# Designing a minibinder against an Hda lid domain-containing protein

The surface this binder covers combines a strand edge, neighboring helices, hydrophobic side chains and scattered charges. It belongs to an Hda lid domain-containing protein from a Gammaproteobacteria bacterium.

Target sequence: MKKTLYDLKQLPIDYSFTINKNFDNFIAENNQFLVDKLITFTKSISDEKSIILLQGDKSSGKTHLCEAIKNYDNKITILINEDYLKFSTQEDYDILIIDNLDRLIINQNNEEYLFSLINEAILNSKSILVTTTKNIEDIKFTIPDLKSRLKWDLIFKINDLNDINKIRVLEKLAGDRGFNLTTKVSNFIMKNYRRDLFFLCNAIKTIDYNSLSEKNNITIPFVKKIMEYKNN

Starting binder, 86 residues: SYDVAELEREIEALLRRLGIRLDAPVVVEPNPDPDGNILVEIDGDGSFNFDPDDDPDAIPMRIKIKMVLRPSGRASYEIELTPPPR

Here is the predicted structure of the unmutated complex.
Amino acid sequence: MKKTLYDLKQLPIDYSFTINKNFDNFIAENNQFLVDKLITFTKSISDEKSIILLQGDKSSGKTHLCEAIKNYDNKITILINEDYLKFSTQEDYDILIIDNLDRLIINQNNEEYLFSLINEAILNSKSILVTTTKNIEDIKFTIPDLKSRLKWDLIFKINDLNDINKIRVLEKLAGDRGFNLTTKVSNFIMKNYRRDLFFLCNAIKTIDYNSLSEKNNITIPFVKKIMEYKNN
Amino acid sequence: SYDVAELEREIEALLRRLGIRLDAPVVVEPNPDPDGNILVEIDGDGSFNFDPDDDPDAIPMRIKIKMVLRPSGRASYEIELTPPPR
Repeated sequence: MKKTLYDLKQLPIDYSFTINKNFDNFIAENNQFLVDKLITFTKSISDEKSIILLQGDKSSGKTHLCEAIKNYDNKITILINEDYLKFSTQEDYDILIIDNLDRLIINQNNEEYLFSLINEAILNSKSILVTTTKNIEDIKFTIPDLKSRLKWDLIFKINDLNDINKIRVLEKLAGDRGFNLTTKVSNFIMKNYRRDLFFLCNAIKTIDYNSLSEKNNITIPFVKKIMEYKNN
Repeated sequence: SYDVAELEREIEALLRRLGIRLDAPVVVEPNPDPDGNILVEIDGDGSFNFDPDDDPDAIPMRIKIKMVLRPSGRASYEIELTPPPR
């Protein structure tokens, strides 16, 4: 059964919390320096540059990048997403993150609220990160000035990782959990199952959970057994 | 008005800050539009390095840069990183 980022957020248990921390580590390794550079861009170039639009498809790890930024040391961050739309304007903060803005603004009341919030953040010289799945030109805005604001400073488009970098991520995840994937096993996974990062992360978690004391003996038959076993 | 060499240096500084390295030098060929903006497009092969001080693994990327320089002097950027196809 496929798990998506939204399914992980809907899990009611400690497992989801643990997965997010480990997931943040390997996603953050590839994106943490990008995050640091994007934040430094908004602070170090000029007070006039306030907004970074981060565009990527739904499997690009944008939400996990936003969570990694929220946990970044020495910065107070407000994260707005589908689960948390309210924001107290009296809170002092350094960074405003609006995750999946294109989904949030389907509701026009949300669009008006977010536009006002973005304008206030600009006026107070805050750093603003907005993520979208769609290309900004394909998003239907009811407030044209919001579109103009999002394009004004930096649009940074992150496209999916190539297969080589995905294999490196798989091997890193395995290593972080204390087991080793040989190149042969990593290639098997890449060729026989879905290649999106969230599926691959779940694959590593499933292997880890089921390997227990056999961590140094991960074979293709073992992976097939694990990946094709349904746990209901 | 604008100075091509200054635009090249500004773009090079931005790319360095973002951990982006083009294989070829930055060459700016500005393209004025009817509204008085100066448009710059750069499309090339290069790499993206998450930690250039500690990490030898520069990730190969196709890099597209679009810059709009307005008459006010303010610049807007669009930067797209695409892993090369297999």

All structures and binding outcomes here are computed, not measured. Each round edits the current lead, initially the starting binder, and is compared with it.

## The binder's C-terminal strand and its neighbor

Round 1: what happens when Arg74 changes to Trp in the C-terminal strand?

Prediction: The edit is strongly disfavored, and no reliable complex emerges. Arg74 forms salt bridges with target Glu48 and Asp153 and rests against target Trp152. A bulky, neutral ring probably cannot replace a flexible positive charge here.

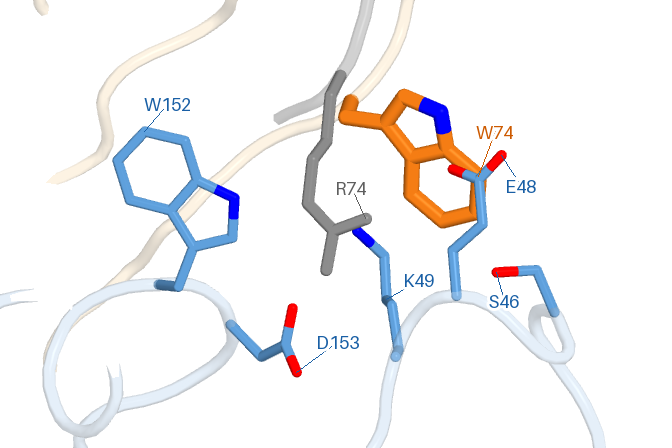
Arg74 to Trp near target Glu48, Trp152 and Asp153, with the old side chain gray, the new one orange and target residues blue. Dashes in these pictures mark polar contacts in a single prediction; the text counts only contacts that most of the models share.

Round 2: how does Tyr77 to Asp fare, farther along that strand?

Prediction: It comes out far behind, with no dependable pose. Tyr77 makes backbone hydrogen bonds with target Asp153 and Ile155. Aspartate could make these too, so they don't explain the result, though its charge may sit badly near target Asp153.

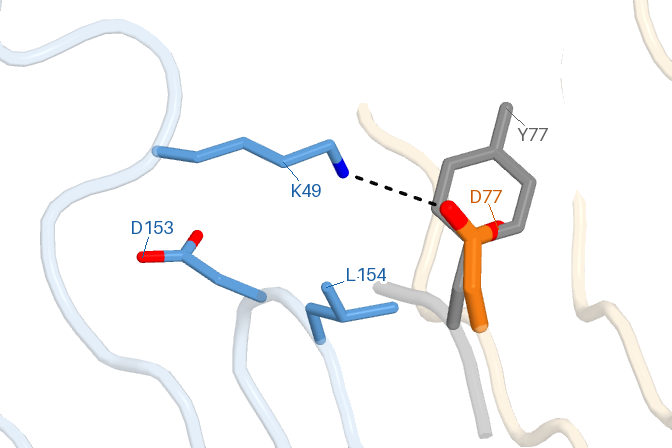
Tyr77 to Asp beside target Lys49, Asp153 and Leu154.

Round 3: what about Arg70 to Ser, on the preceding strand?

Prediction: The calculation strongly disfavors it and finds no convincing placement. Arg70 lies against target Trp152. Arginine's long, positively charged side chain suits an aromatic face, and serine is probably too short to reach.

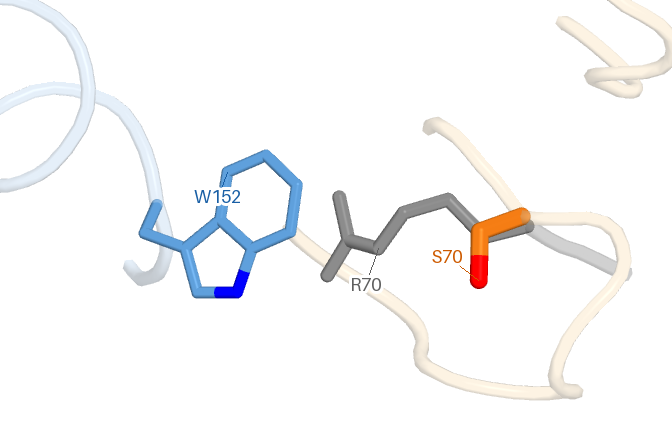
Arg70 to Ser next to target Trp152.

Round 4: what does Thr82 to Phe do at the end of the C-terminal strand?

Prediction: It comes out ahead and becomes the current lead. Threonine's hydrogen bond to target Asn159 gives way to packing against the same residue, perhaps over a broader surface. Elsewhere, binder Leu18 meets target Leu154 and binder Asp57 pairs with target Arg177, while binder Pro83 loses contact with target Asn159 and Asp160.

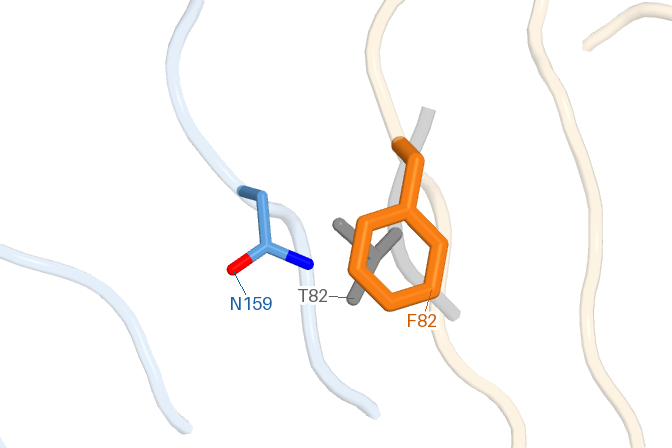
Thr82 to Phe beside target Asn159.

## The binder's helix, loops and hydrophobic contacts

Round 5: what follows from Arg17 to Ser and Leu18 to Phe in the helix, with Asp51 to Pro in a loop?

Prediction: The set is disfavored, and the binder shifts. Position 17 trades target Ile45 for Leu34. Phe18 reaches a hydrophobic cluster including target Phe156, Ile158 and Phe198, whereas leucine touched target Leu154. Pro51 meets target Asn202 and Lys205, where aspartate made only glancing contacts. Meanwhile, binder Phe48 leaves target Phe156, and binder Phe50 leaves target Leu197 and Cys201. These losses may outweigh the gains, but no single edit can be blamed.

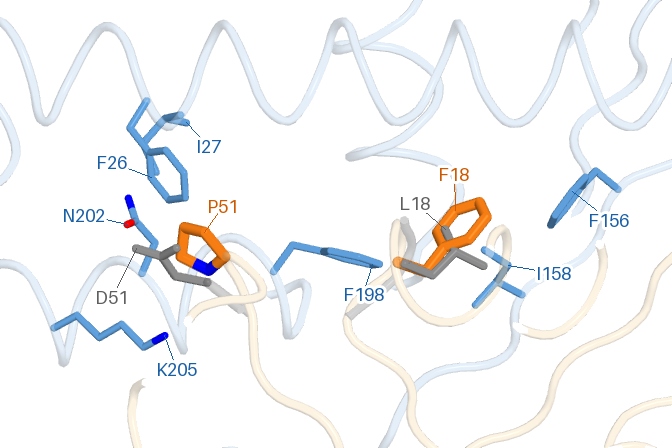
Leu18 to Phe and Asp51 to Pro, with target Phe156, Ile158, Phe198, Asn202 and Lys205.

Round 6: how do the strand edits Phe48 to Arg and Ile59 to His fare with the tail edit Pro84 to Lys?

Prediction: Together they are severely damaging, leaving no credible pose. Phe48 sits against target Phe156 and Ile158, and Ile59 against target Val169 and Leu197; Pro84 has no consistent partner. Putting polar groups on two hydrophobic patches is a plausible cause, though the edits aren't separated.

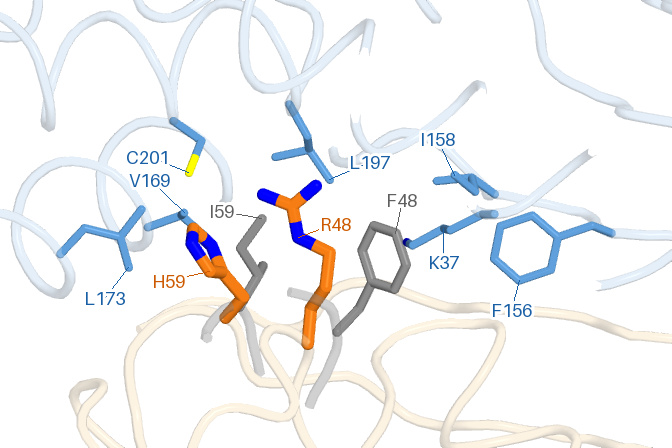
Phe48 to Arg and Ile59 to His, with target Phe156, Ile158, Val169 and Leu197.

Round 7: what about Asp57 to Ser in a loop, Leu81 to Glu in the C-terminal strand and Arg86 to Leu at the tip?

Prediction: This trio falls far behind, without a reliable complex. Asp57 forms a salt bridge with target Arg177, Leu81 nestles against target Phe156 and Ile158, and Arg86 has no regular contact. Burying glutamate among hydrophobic residues could be costly, but this round cannot apportion the loss.

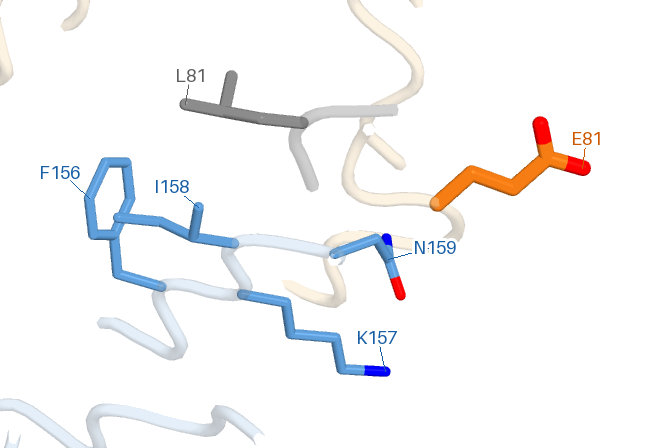
Leu81 to Glu near target Phe156, Lys157, Ile158 and Asn159.

Round 8: does Leu14 to Val in the helix make a difference?

Prediction: It is tolerated, with no clear gain, and isn't kept. Both side chains touch target Phe41, so the smaller one seems sufficient. Binder Arg74 loses a hydrogen bond to the backbone of target Glu48.

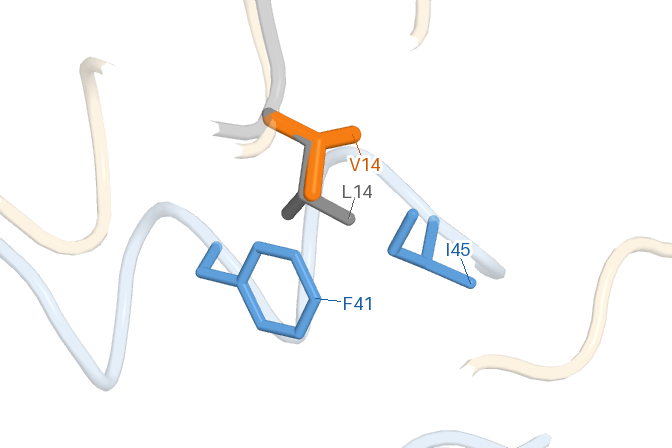
Leu14 to Val beside target Phe41 and Ile45.

Round 9: what does Pro84 to Leu do in the tail?

Prediction: The result is about even, so the current lead stands. Leucine grazes target Val169, where proline had no lasting contact. Its binder neighbors Pro83 and Pro85 gain some packing, while binder Ile59 loses target Val169.

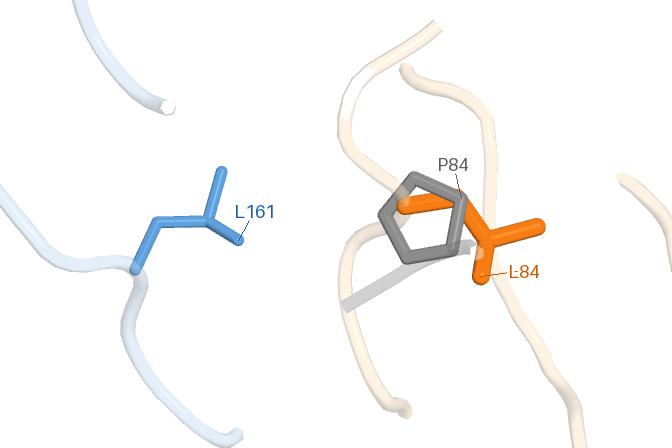
Pro84 to Leu near target Leu161.

Round 10: how does the helix respond to Leu18 to Lys?

Prediction: The edit is heavily disfavored, and the binder finds no trustworthy placement. Leu18 packs against target Leu154, and its backbone hydrogen-bonds to target Lys37. Lysine probably brings an unwelcome charge to a greasy spot that already has a positive neighbor.

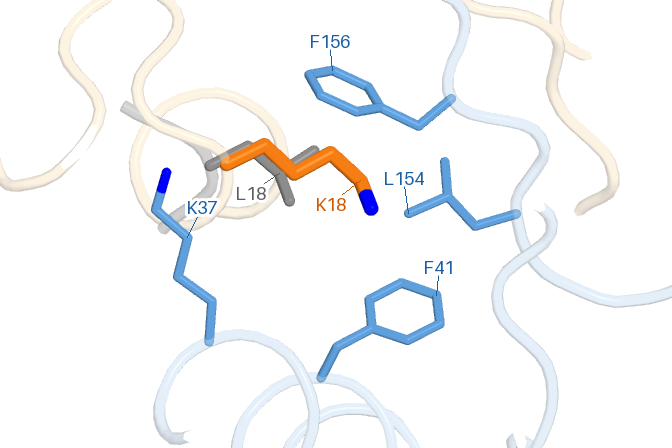
Leu18 to Lys among target Lys37, Phe41, Leu154 and Phe156.

Round 11: and Leu81 to His, in the C-terminal strand?

Prediction: It is very damaging, with no dependable pose. Leu81 combines backbone bonds to target Lys157 and Asn159 with packing on target Phe156 and Ile158. Histidine, like the glutamate in round 7, is polar, suggesting that this site needs a hydrophobic side chain.

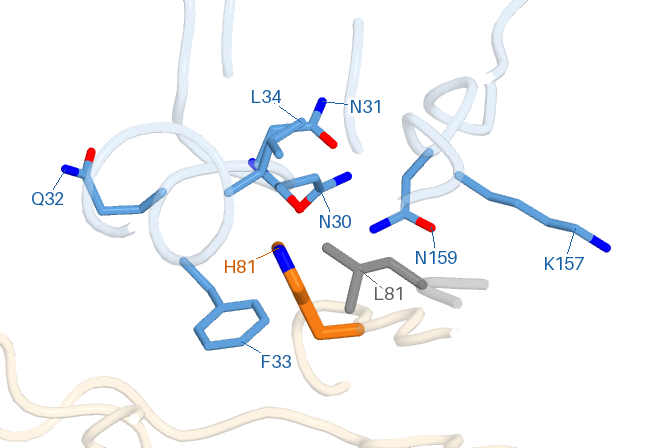
Leu81 to His, with target Phe33, Leu34, Lys157 and Asn159.

Round 12: what happens when Leu14 to Val and Pro84 to Leu join Arg74 to Lys?

Prediction: The calculation favors the combination, and all three enter the current lead. Val14 still touches target Phe41, and Leu84 has no steady partner. Lys74 gives up target Glu48 but keeps the Asp153 salt bridge and Trp152 packing, adding a hydrogen bond to that tryptophan's backbone. Binder Glu80 also pairs with target Lys157. Unlike tryptophan, lysine preserves the charge at position 74. The other two edits were neutral alone, which points toward lysine or a combined effect, but lysine is never tested by itself.

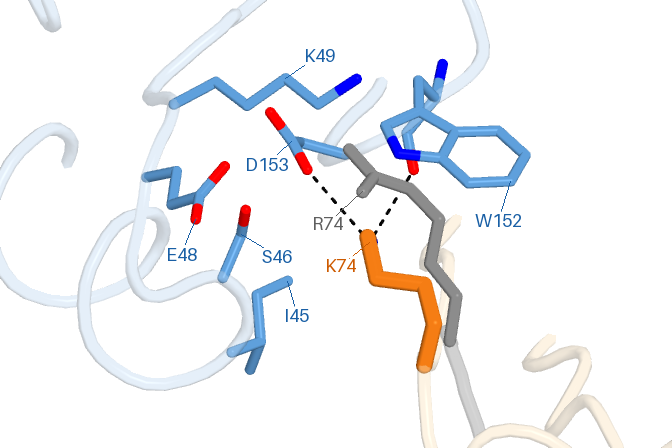
Arg74 to Lys near target Glu48, Trp152 and Asp153.

## The binder loop facing target Arg177

Round 13: how does Asp57 to Ser fare on its own?

Prediction: It is advantageous and is carried forward. Aspartate's salt bridges with target Arg177 and Lys205 give way to a serine hydrogen bond with Arg177, and binder Pro56 now leans on that arginine too. A small, neutral side chain may let the loop settle better. This also suggests that the other edits caused the loss in round 7.

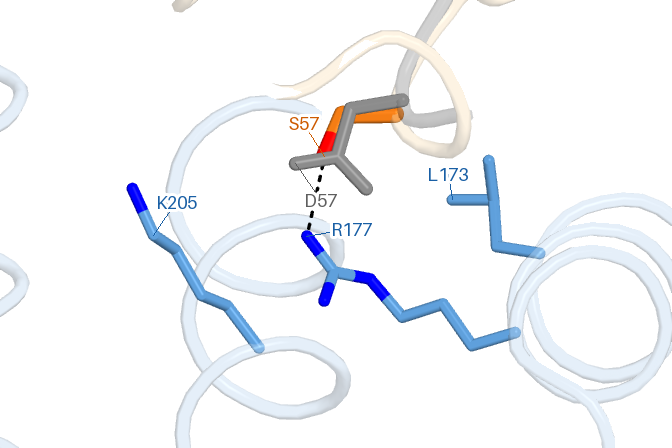
Asp57 to Ser beside target Leu173, Arg177 and Lys205.

Round 14: what if the same position goes from Ser57 to Glu?

Prediction: Glutamate comes out behind, so serine stays. The hydrogen bond to target Arg177 disappears with nothing steady in its place, and binder Pro56 loses its contact there. With both acids trailing serine, fit seems to matter more than complementary charge.

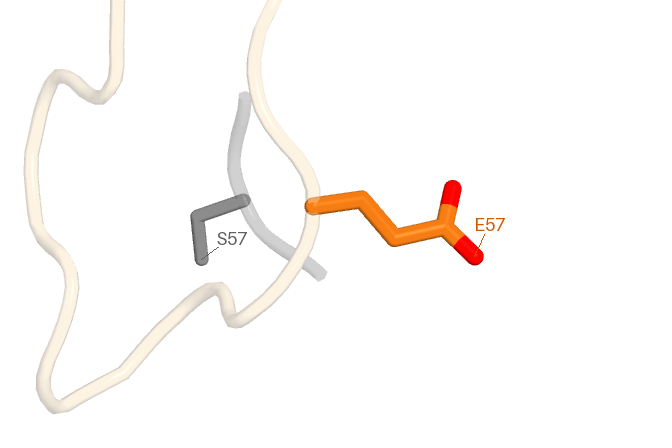
Ser57 to Glu, with no target residue close enough to be drawn.

## Across the binder's strands and helix

Round 15: what comes of the strand edits Ile20 to Pro, Asn37 to Pro and Glu80 to Phe?

Prediction: They are strongly disfavored, yielding no convincing complex. Ile20 only brushes target Phe156 and Asn37 has no regular partner, while Glu80 lies against target Lys157 and hydrogen-bonds to target Asn159. Proline lacks a backbone NH and may disrupt the binder's strands, and phenylalanine removes a polar group. Either could contribute.

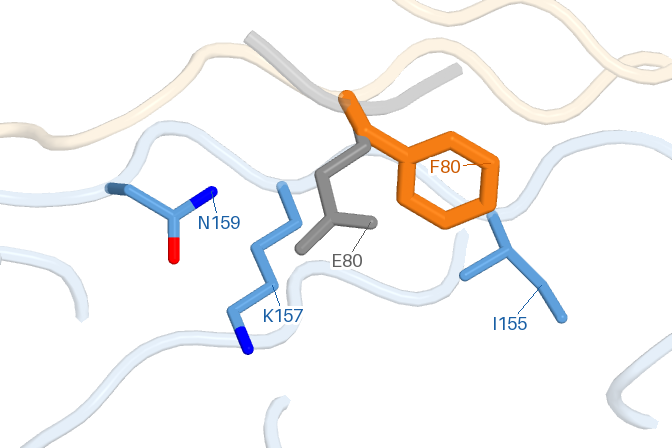
Glu80 to Phe near target Ile155, Lys157 and Asn159.

Round 16: how does Arg17 to Tyr fare in the helix?

Prediction: It is tolerated but brings no clear advantage, so arginine stays. A hydrogen bond to target Ser44 is exchanged for packing on target Lys37, Thr40 and Phe41, plus a backbone bond to that lysine. Binder Phe50 loses target Leu34, and the changes seem to cancel.

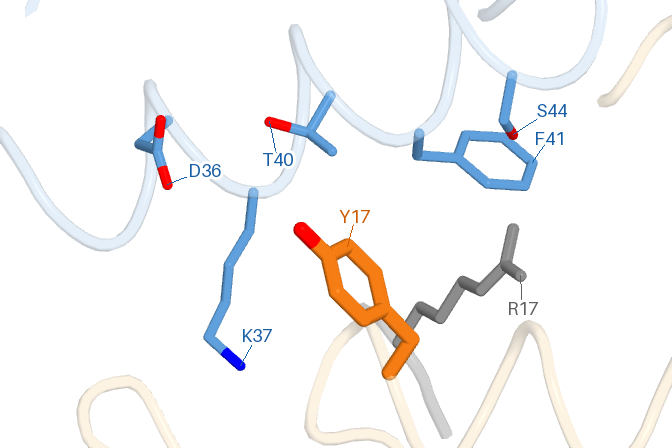
Arg17 to Tyr among target Lys37, Thr40, Phe41 and Ser44.

Round 17: what does Phe82 to Asp do in the C-terminal strand?

Prediction: It comes out far behind. Aspartate keeps the packing on target Asn159 and adds a hydrogen bond. However, binder Leu81 loses a backbone bond to that asparagine, binder Lys74 loses its bond to target Trp152, and binder Tyr77 leaves target Phe41. The charge may unsettle the whole strand. Threonine also hydrogen-bonded here and trailed phenylalanine, so nonpolar packing appears preferable.

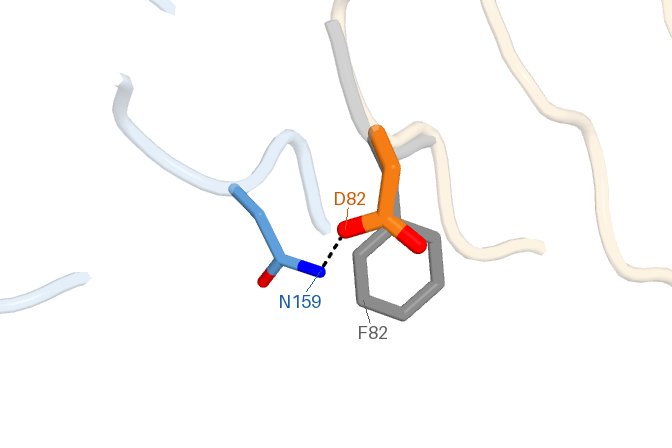
Phe82 to Asp beside target Asn159.

## The whole interface

The best design is the lead from round 13, carrying Leu14 to Val, Asp57 to Ser, Arg74 to Lys, Thr82 to Phe and Pro84 to Leu. It comes out far ahead of the start in the prediction, with a confidently modelled interface.

Final sequence: SYDVAELEREIEAVLRRLGIRLDAPVVVEPNPDPDGNILVEIDGDGSFNFDPDDDPSAIPMRIKIKMVLRPSGKASYEIELFPLPR

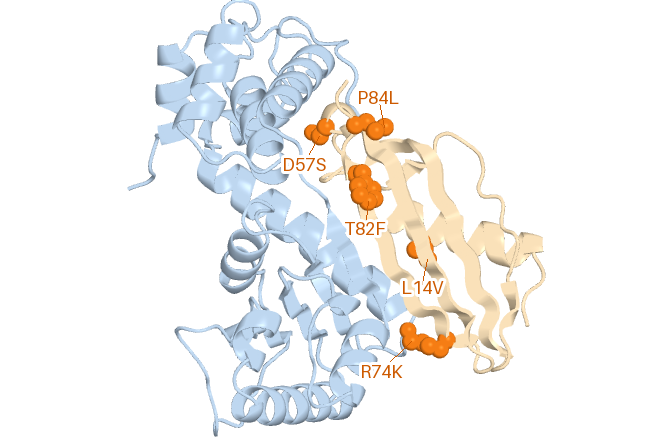
The final complex, with the target pale blue, the binder pale orange and side chains that differ from the start as orange spheres.

The predictions favor a binder strand whose Tyr77, Ile79 and Leu81 pair backbone to backbone with target Asp153 through Asn159. Their side chains add hydrophobic packing: Tyr77 on target Phe41 and Ile45, the other two around target Phe156. Binder Leu18, Phe48, Phe50 and Ile59 extend this nonpolar face, though only Leu18 is tested alone.

Around it, the calculations favor Arg70 against target Trp152, a flexible positive residue at binder position 74 beside target Asp153, phenylalanine at 82 against target Asn159, and a small polar residue at 57 facing target Arg177. Binder positions 14, 17 and 84 allow some variation.

They disfavor charge at binder positions 18, 77 and 82, polar side chains at 81, tryptophan at 74, serine at 70 and acids at 57, even where an extra hydrogen bond or salt bridge looks attractive.